# Residue replacements in a nanobody against a Deinococcus DUF11 protein

## The target and its site

The target is a DUF11 domain-containing protein from *Deinococcus*, and the sequence used here may represent a single domain of it.

Target sequence: MARARVVRAFYLESRNAWAVEIDDLEGIVRAGQQATFTVAADNIGPYLILGVEFSDHLPERTSTVALMVQASRKRGLDRFIGGTVETTDPL

The binder is a nanobody with the starting sequence: EVQLVESGGGLVQAGGSLGLSCSASGLIFSISTTGWYRQAPGKQREFVARISSGGSTNYADTVKGRFTISRDNAKNTVYLQMNSLKPEDTAVYYCSSISEYQALYWGQGTLVTVSS

Here is the predicted structure of the unmutated complex.
Amino acid sequence: MARARVVRAFYLESRNAWAVEIDDLEGIVRAGQQATFTVAADNIGPYLILGVEFSDHLPERTSTVALMVQASRKRGLDRFIGGTVETTDPL
Amino acid sequence: EVQLVESGGGLVQAGGSLGLSCSASGLIFSISTTGWYRQAPGKQREFVARISSGGSTNYADTVKGRFTISRDNAKNTVYLQMNSLKPEDTAVYYCSSISEYQALYWGQGTLVTVSS
């Protein structure tokens, strides 16, 4: 189980998935976990985490990890920037 | 259980050199992507250097030409050689690795202090 702050989110058409960049990570995140997103009173998920990658975006260099999240474009995960993601192991 | 343990931190004068090591148990560096990150007091953690499973390296612009990341697969150890150190290099240095199973691990950190 893990919890982190959502810094950026982009839909990747070629992967049919969202790249969700995080920081302030507490716990261990891994592929196969499920992600739930929260901002203010809004909450969405869970969605499968397909992968974890280092993400070194110039010029900031402050966000180093991206989650590949299995959700359709219309789920609008970019609305959760500044919110939190919580990850849980699958049932 | 996976553990990453950093060592080699300490106090060094500006212009000096220091070598850091990251040893792993439960994780094999030759099939992982492993990097060094640092966090100065009151600042966000920032990328320093990374080595891929295939051996390709990448560096932050602020350390290029001064720092070298390397890996010894036989010892399951990743190194950071830091030369021409500056006071702004003062930070806690963390080893981080994404395993072949796409799980992210962090070490506990080692403090590097560079005095002017």

Numbering runs sequentially along each chain, without an antibody scheme. Nothing here is measured: all structures and effects on binding are predicted by a model.

The site on the target combines strand residues V52, E53, F54 and V65 with loop residues L25, I28, V29, R30, A31, D56, T62 and T64. In the starting complex, binder residues T33, Y37, R50, S96, I98 and L104 gather around target F54, while R50 also forms a salt bridge with target D56. The binder's CDR3 runs alongside a target loop, making backbone hydrogen bonds from Q102 to target A31 and from L104 to target V29.

At each step, a script applies replacements to the incumbent, the best design so far, and the variant is compared with it.

## Step 1: N58R and Q102G

The predicted effect of N58R in CDR2 with Q102G in CDR3 is about neutral, and the starting design remains the incumbent. R58 grazes target D56, whereas the asparagine had no stable contact. G102 keeps the backbone hydrogen bond to target A31 but gives up packing on that residue and a hydrogen bond to the target V52 backbone. The glutamine side chain may be dispensable, or the two effects may cancel.

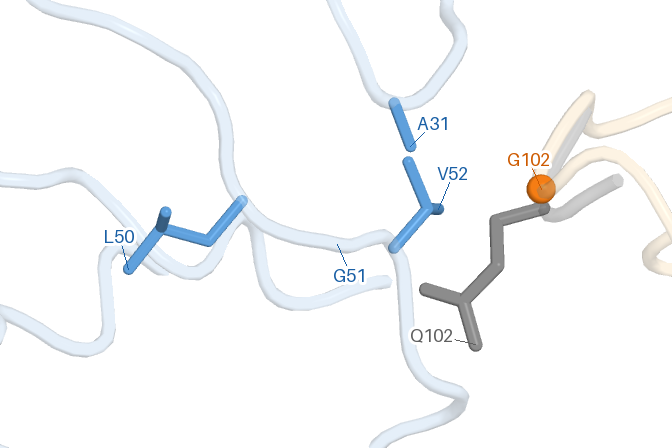
Q102G near target A31, L50, G51 and V52, with the old side chain gray, the new one orange and target residues blue. Here and below, any dashes link polar atoms that lie close in one sampled model; a bond that most other predictions lack is treated as absent in the text.

## Step 2: S97T

S97T, applied to CDR3, yields a binder predicted to be tighter, which becomes the incumbent. Serine and threonine both only brush target F54, so the contacts do not explain the gain. The β-branched threonine may favor an extended backbone at the base of the loop.

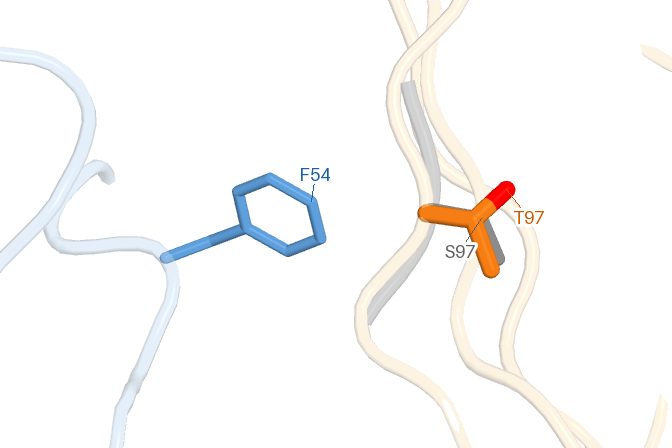
S97T beside target F54.

## Step 3: A103T

A103T within CDR3 is predicted to disfavor binding and is not kept. Alanine lies lightly against target V29 and R30. Threonine packs on R30, but binder Y105 loses its packing on target I28, suggesting that the added bulk shifts this stretch of CDR3.

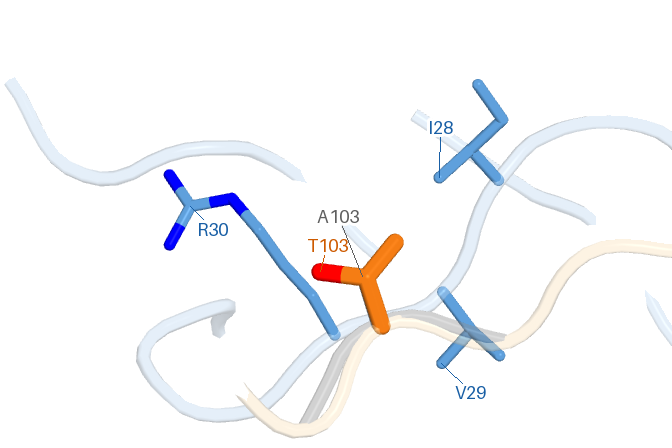
A103T with target I28, V29 and R30.

## Step 4: N58R and A103T

For N58R with A103T, the computed consequence for complex formation is a loss, and the incumbent stands. R58 turns a marginal contact with target D56 into packing and a salt bridge. T103 again packs on target R30 while binder Y105 leaves target I28. The new charge pair is not enough to rescue the threonine variant.

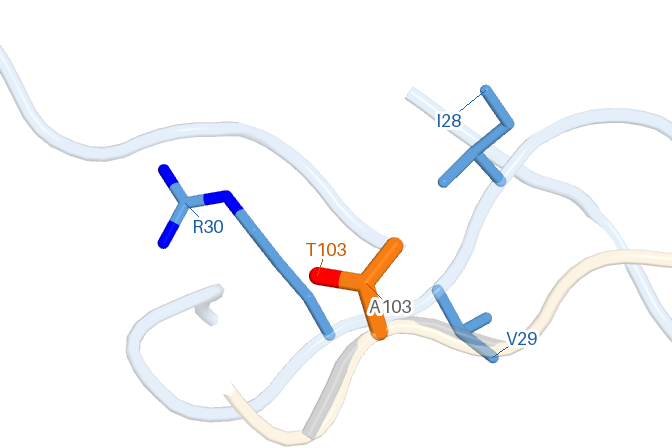
A103T, in the variant that also carries N58R, with target I28, V29 and R30.

## Step 5: Q102D

The modelled effect of Q102D is unfavorable for binding, so it is discarded. Aspartate retains the packing on target A31 and the hydrogen bonds to the backbones of target A31 and V52, leaving the loss unexplained by contacts. One possibility is the cost of stripping water from a charged group against this largely nonpolar patch.

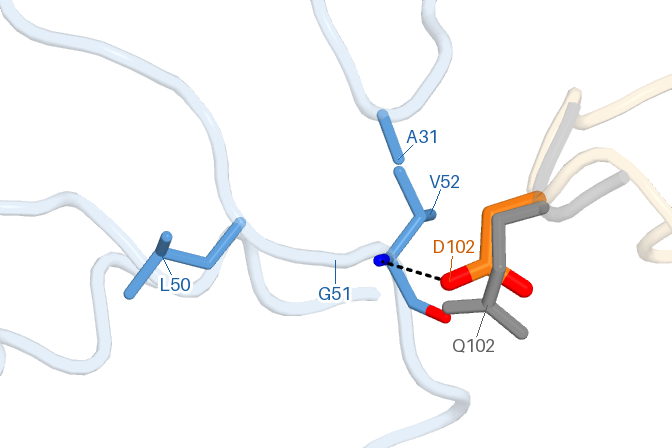
Q102D near target A31, L50, G51 and V52.

## Step 6: S96G and Q102G

S96G and Q102G, both in CDR3, yield a predicted tighter binder and join T97 in the incumbent. Packing on target F54 at position 96 fades to a slight touch, and G102 retains only the backbone hydrogen bond to target A31. Since the replaced residues lose contacts, the gain may come from letting the loop settle more comfortably. Neither replacement is tested alone, so the credit belongs to the pair.

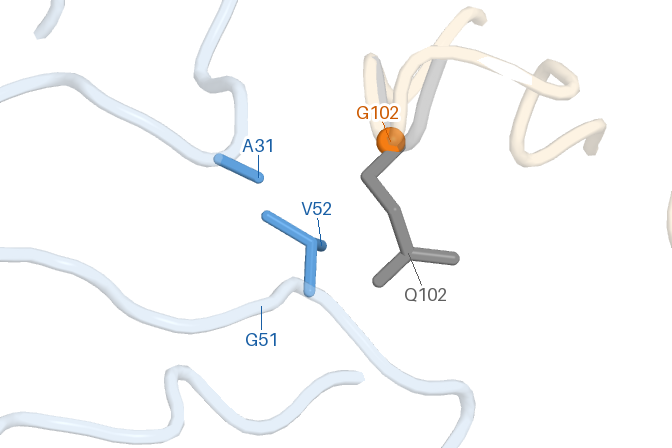
Q102G near target A31, G51 and V52.

## Step 7: N58R

N58R on its own is expected to disfavor binding and is rejected. Asparagine grazes target D56, whereas arginine now makes no lasting contact. The salt bridge of step 4 is therefore not dependable, perhaps because binder R50 already pairs with that aspartate.

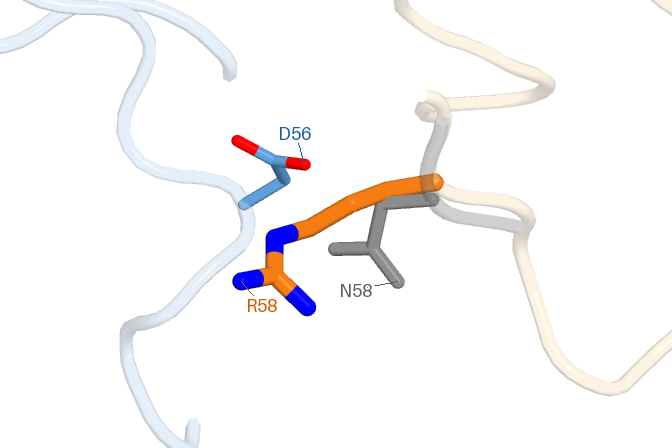
N58R and target D56.

## Step 8: G102P and L104V

G102P with L104V brings a large predicted loss in complex formation, and neither is carried forward. The model cannot place the variant reliably. In the incumbent, both positions hydrogen-bond to the target backbone, and L104 packs against target V29, V52, F54 and V65. Proline lacks an amide hydrogen and valine has a shorter reach, so either could be responsible.

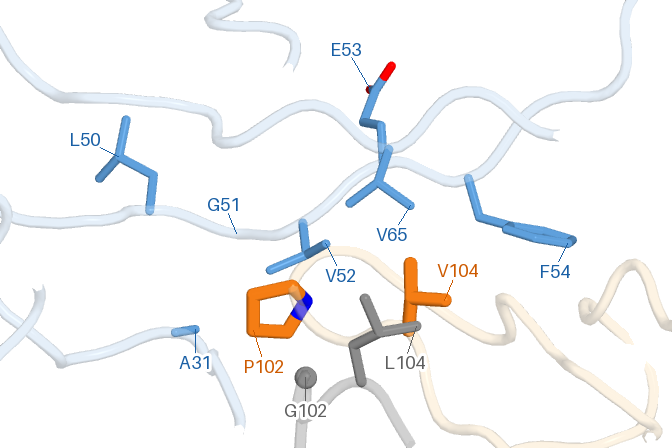
L104V and G102P with target A31, V52, F54, V65 and neighboring residues.

## Step 9: A103T

On the current incumbent, the computed effect of A103T is again unfavorable, and alanine stays. Alanine now packs on target R30 itself, so threonine adds no new partner, and binder Y105 once more loses target I28. The recurrence supports the inference that position 103 has little room for a branched side chain.

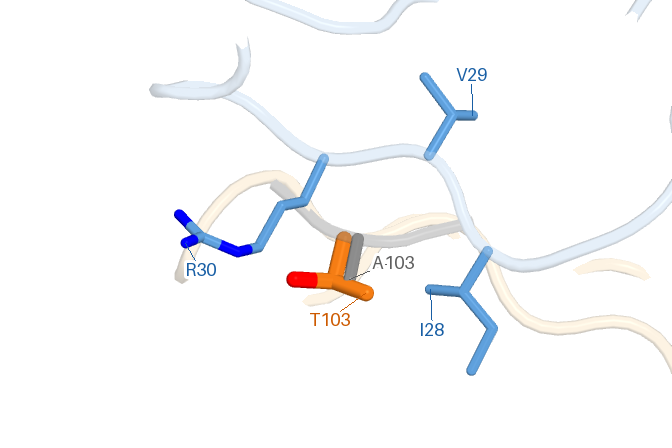
A103T beside target I28, V29 and R30.

## Step 10: L104P

L104P yields a binder predicted to be far looser, with no trustworthy binding arrangement, and is dropped. Proline can neither match leucine's reach into the target's hydrophobic patch nor donate a backbone hydrogen bond to target V29. This replacement alone probably undermines both roles of the position.

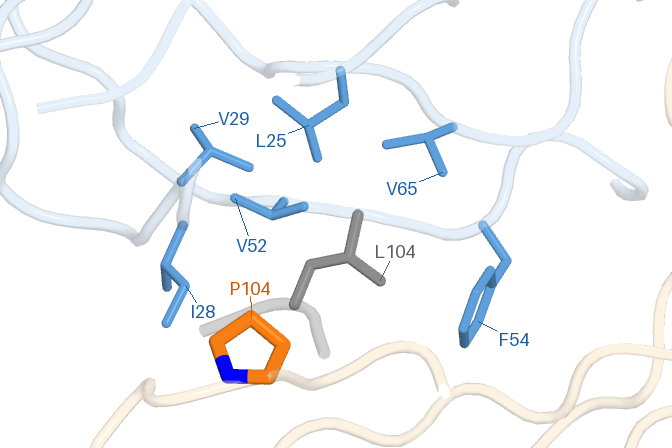
L104P laid onto the earlier design's pose, with target L25, I28, V29, V52, F54 and V65.

## Step 11: G96Y and Y105A

G96Y and Y105A within CDR3 strongly disfavor binding in the model, and the incumbent is unchanged. The variant has no well-defined placement. A tyrosine at position 96 may crowd target F54, which glycine only skims, while alanine at 105 removes the ring that rests on target I28. Their contributions cannot be separated.

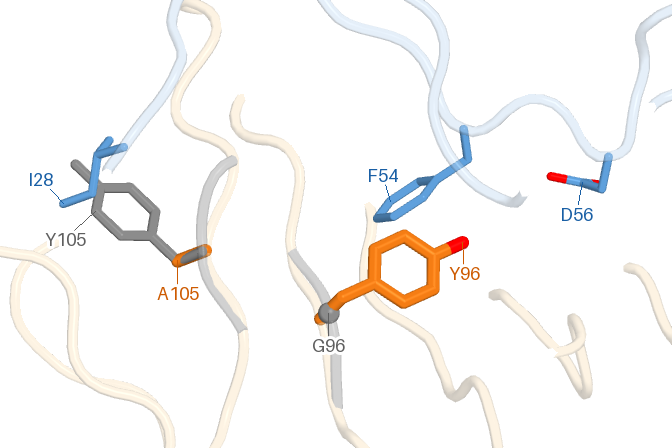
G96Y and Y105A laid onto the earlier design's pose, with target I28, F54 and D56.

## Step 12: T33W

The predicted consequence of T33W in CDR1 is a large loss, so threonine is retained. T33 packs on target F54, whereas the tryptophan variant cannot be positioned with confidence. Aromatic rings often pair well, but F54 is already closely surrounded by binder residues, and an indole probably does not fit.

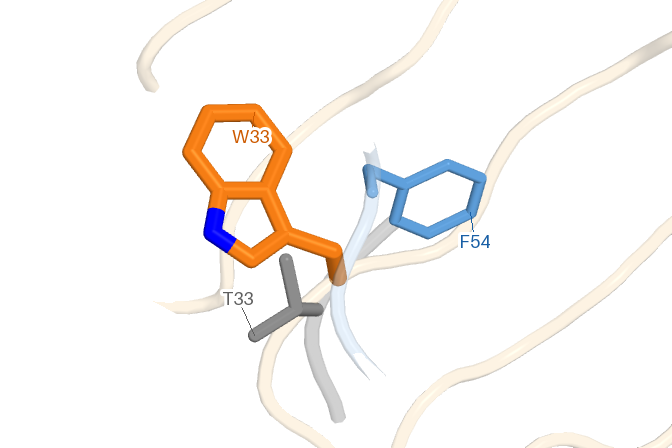
T33W beside target F54.

## Step 13: Y101N

Y101N in CDR3 has an unfavorable predicted effect on binding and is not adopted. Both residues make only glancing contact with target A31, so the interface offers no explanation. The tyrosine may help shape the loop.

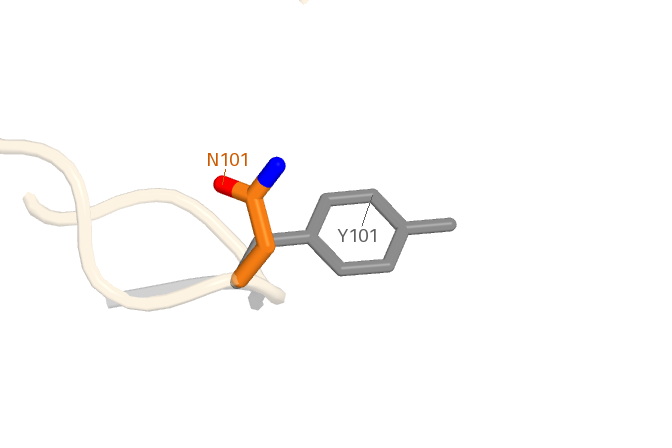
Y101N, with no target residue close enough to be drawn.

## Step 14: T97M and Y105F

T97M and Y105F, applied together, yield a binder expected to be looser, and both are set aside. M97 brushes target F54 as threonine does, and F105 still packs on target I28. With contacts unchanged, the cause is uncertain; lost β-branching at 97 and the missing hydroxyl at 105 are both candidates.

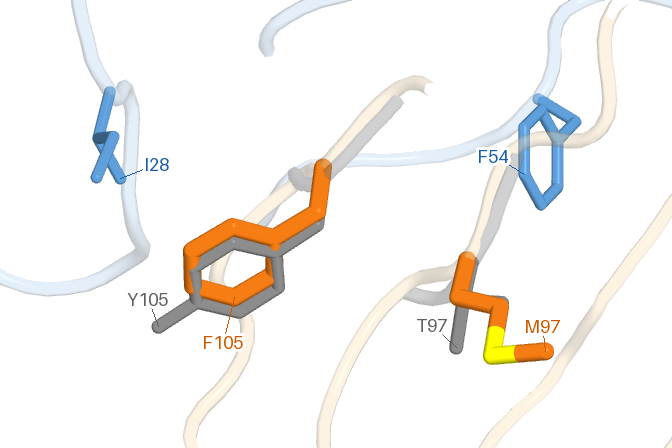
Y105F and T97M with target I28 and F54.

## Step 15: T97G and G102Y

T97G with G102Y is predicted to disfavor binding strongly, and the incumbent holds. No reliable complex emerges. Glycine at 97, beside target F54, could loosen the base of CDR3, while tyrosine at 102 could obstruct the backbone pairing with target A31. Neither is isolated here.

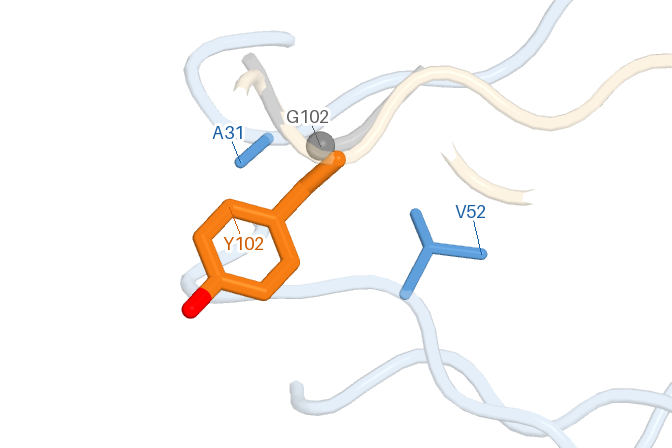
G102Y near target A31 and V52.

## Step 16: I31G

For I31G in the binder's CDR1, the computed consequence for complex formation is a gain, and the variant becomes the incumbent. Neither residue makes a stable contact with the target. The benefit is presumably indirect, perhaps through a change in the conformations available to CDR1.

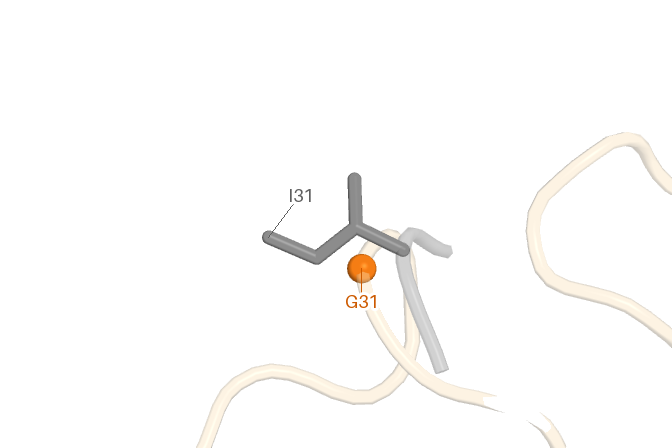
I31G, with no target residue near enough to be shown.

## Step 17: L104Y

The predicted effect of L104Y is strongly unfavorable, and leucine is kept. Tyrosine preserves the backbone hydrogen bond to target V29 and the packing on target V29, F54 and V65, while adding packing on target L25 and a hydrogen bond to target T64. However, it loses target V52, and binder W106 no longer packs on target F54. The larger ring seems to gain new partners at the expense of the central fit.

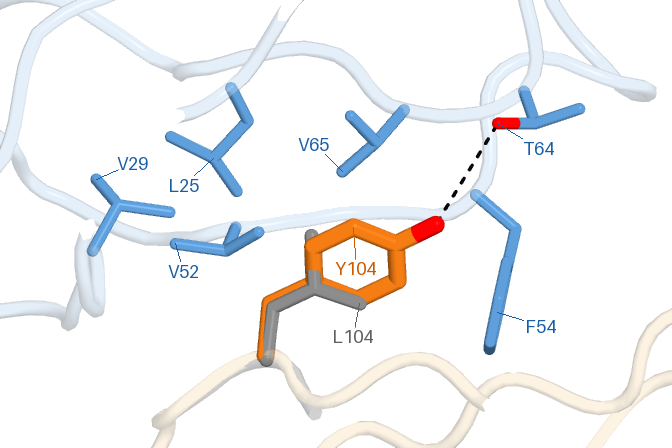
L104Y among target L25, V29, V52, F54, T64 and V65.

## The resulting design

The best design overall carries I31G, S96G, S97T and Q102G. It is predicted to bind far better than the starting nanobody, although its modelled interface is only moderately confident.

Final sequence: EVQLVESGGGLVQAGGSLGLSCSASGLIFSGSTTGWYRQAPGKQREFVARISSGGSTNYADTVKGRFTISRDNAKNTVYLQMNSLKPEDTAVYYCGTISEYGALYWGQGTLVTVSS

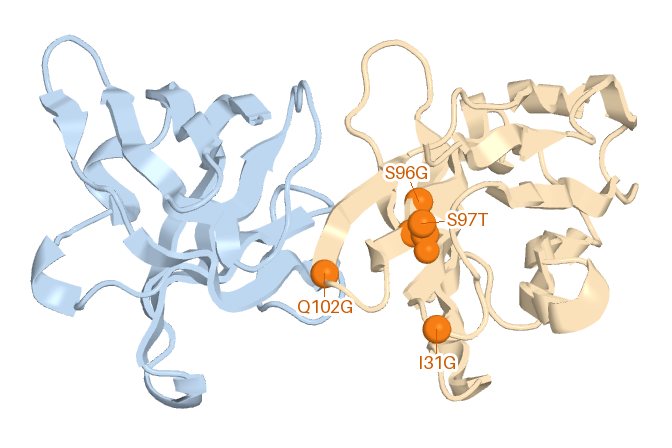
The whole final complex, with the target pale blue, the binder pale orange and the side chains that differ from the start as orange spheres.

## What the target wants from a binder

The predictions favor a close hydrophobic fit around target F54. Binder L104 is central, packing on target V29, V52, F54 and V65, and both proline and tyrosine fare far worse there. A compact T33 and the nonpolar I98 flank F54, together with framework Y37 and W106. At the margins, binder R50 supplies a positive charge for target D56, F47 packs on that aspartate and R45 packs on target T64. Of these supporting positions, only 33 is varied, so the other roles rest on the modelled structure.

Along the target loop from I28 to A31, the predictions favor backbone hydrogen bonds from binder positions 102 and 104, a small alanine at 103 and the retained tyrosine at 105 against target I28. They also favor glycines at 96 and 102 as a pair, and threonine at 97, tyrosine at 101 and glycine at 31, although the last three have little or no contact with the target.

The changes to avoid, on these predictions, are bulky aromatics crowding target F54, proline in the backbone-paired stretch, aspartate at 102, threonine at 103 and arginine at 58. A new contact is a poor guide by itself, particularly when it displaces packing elsewhere in the interface.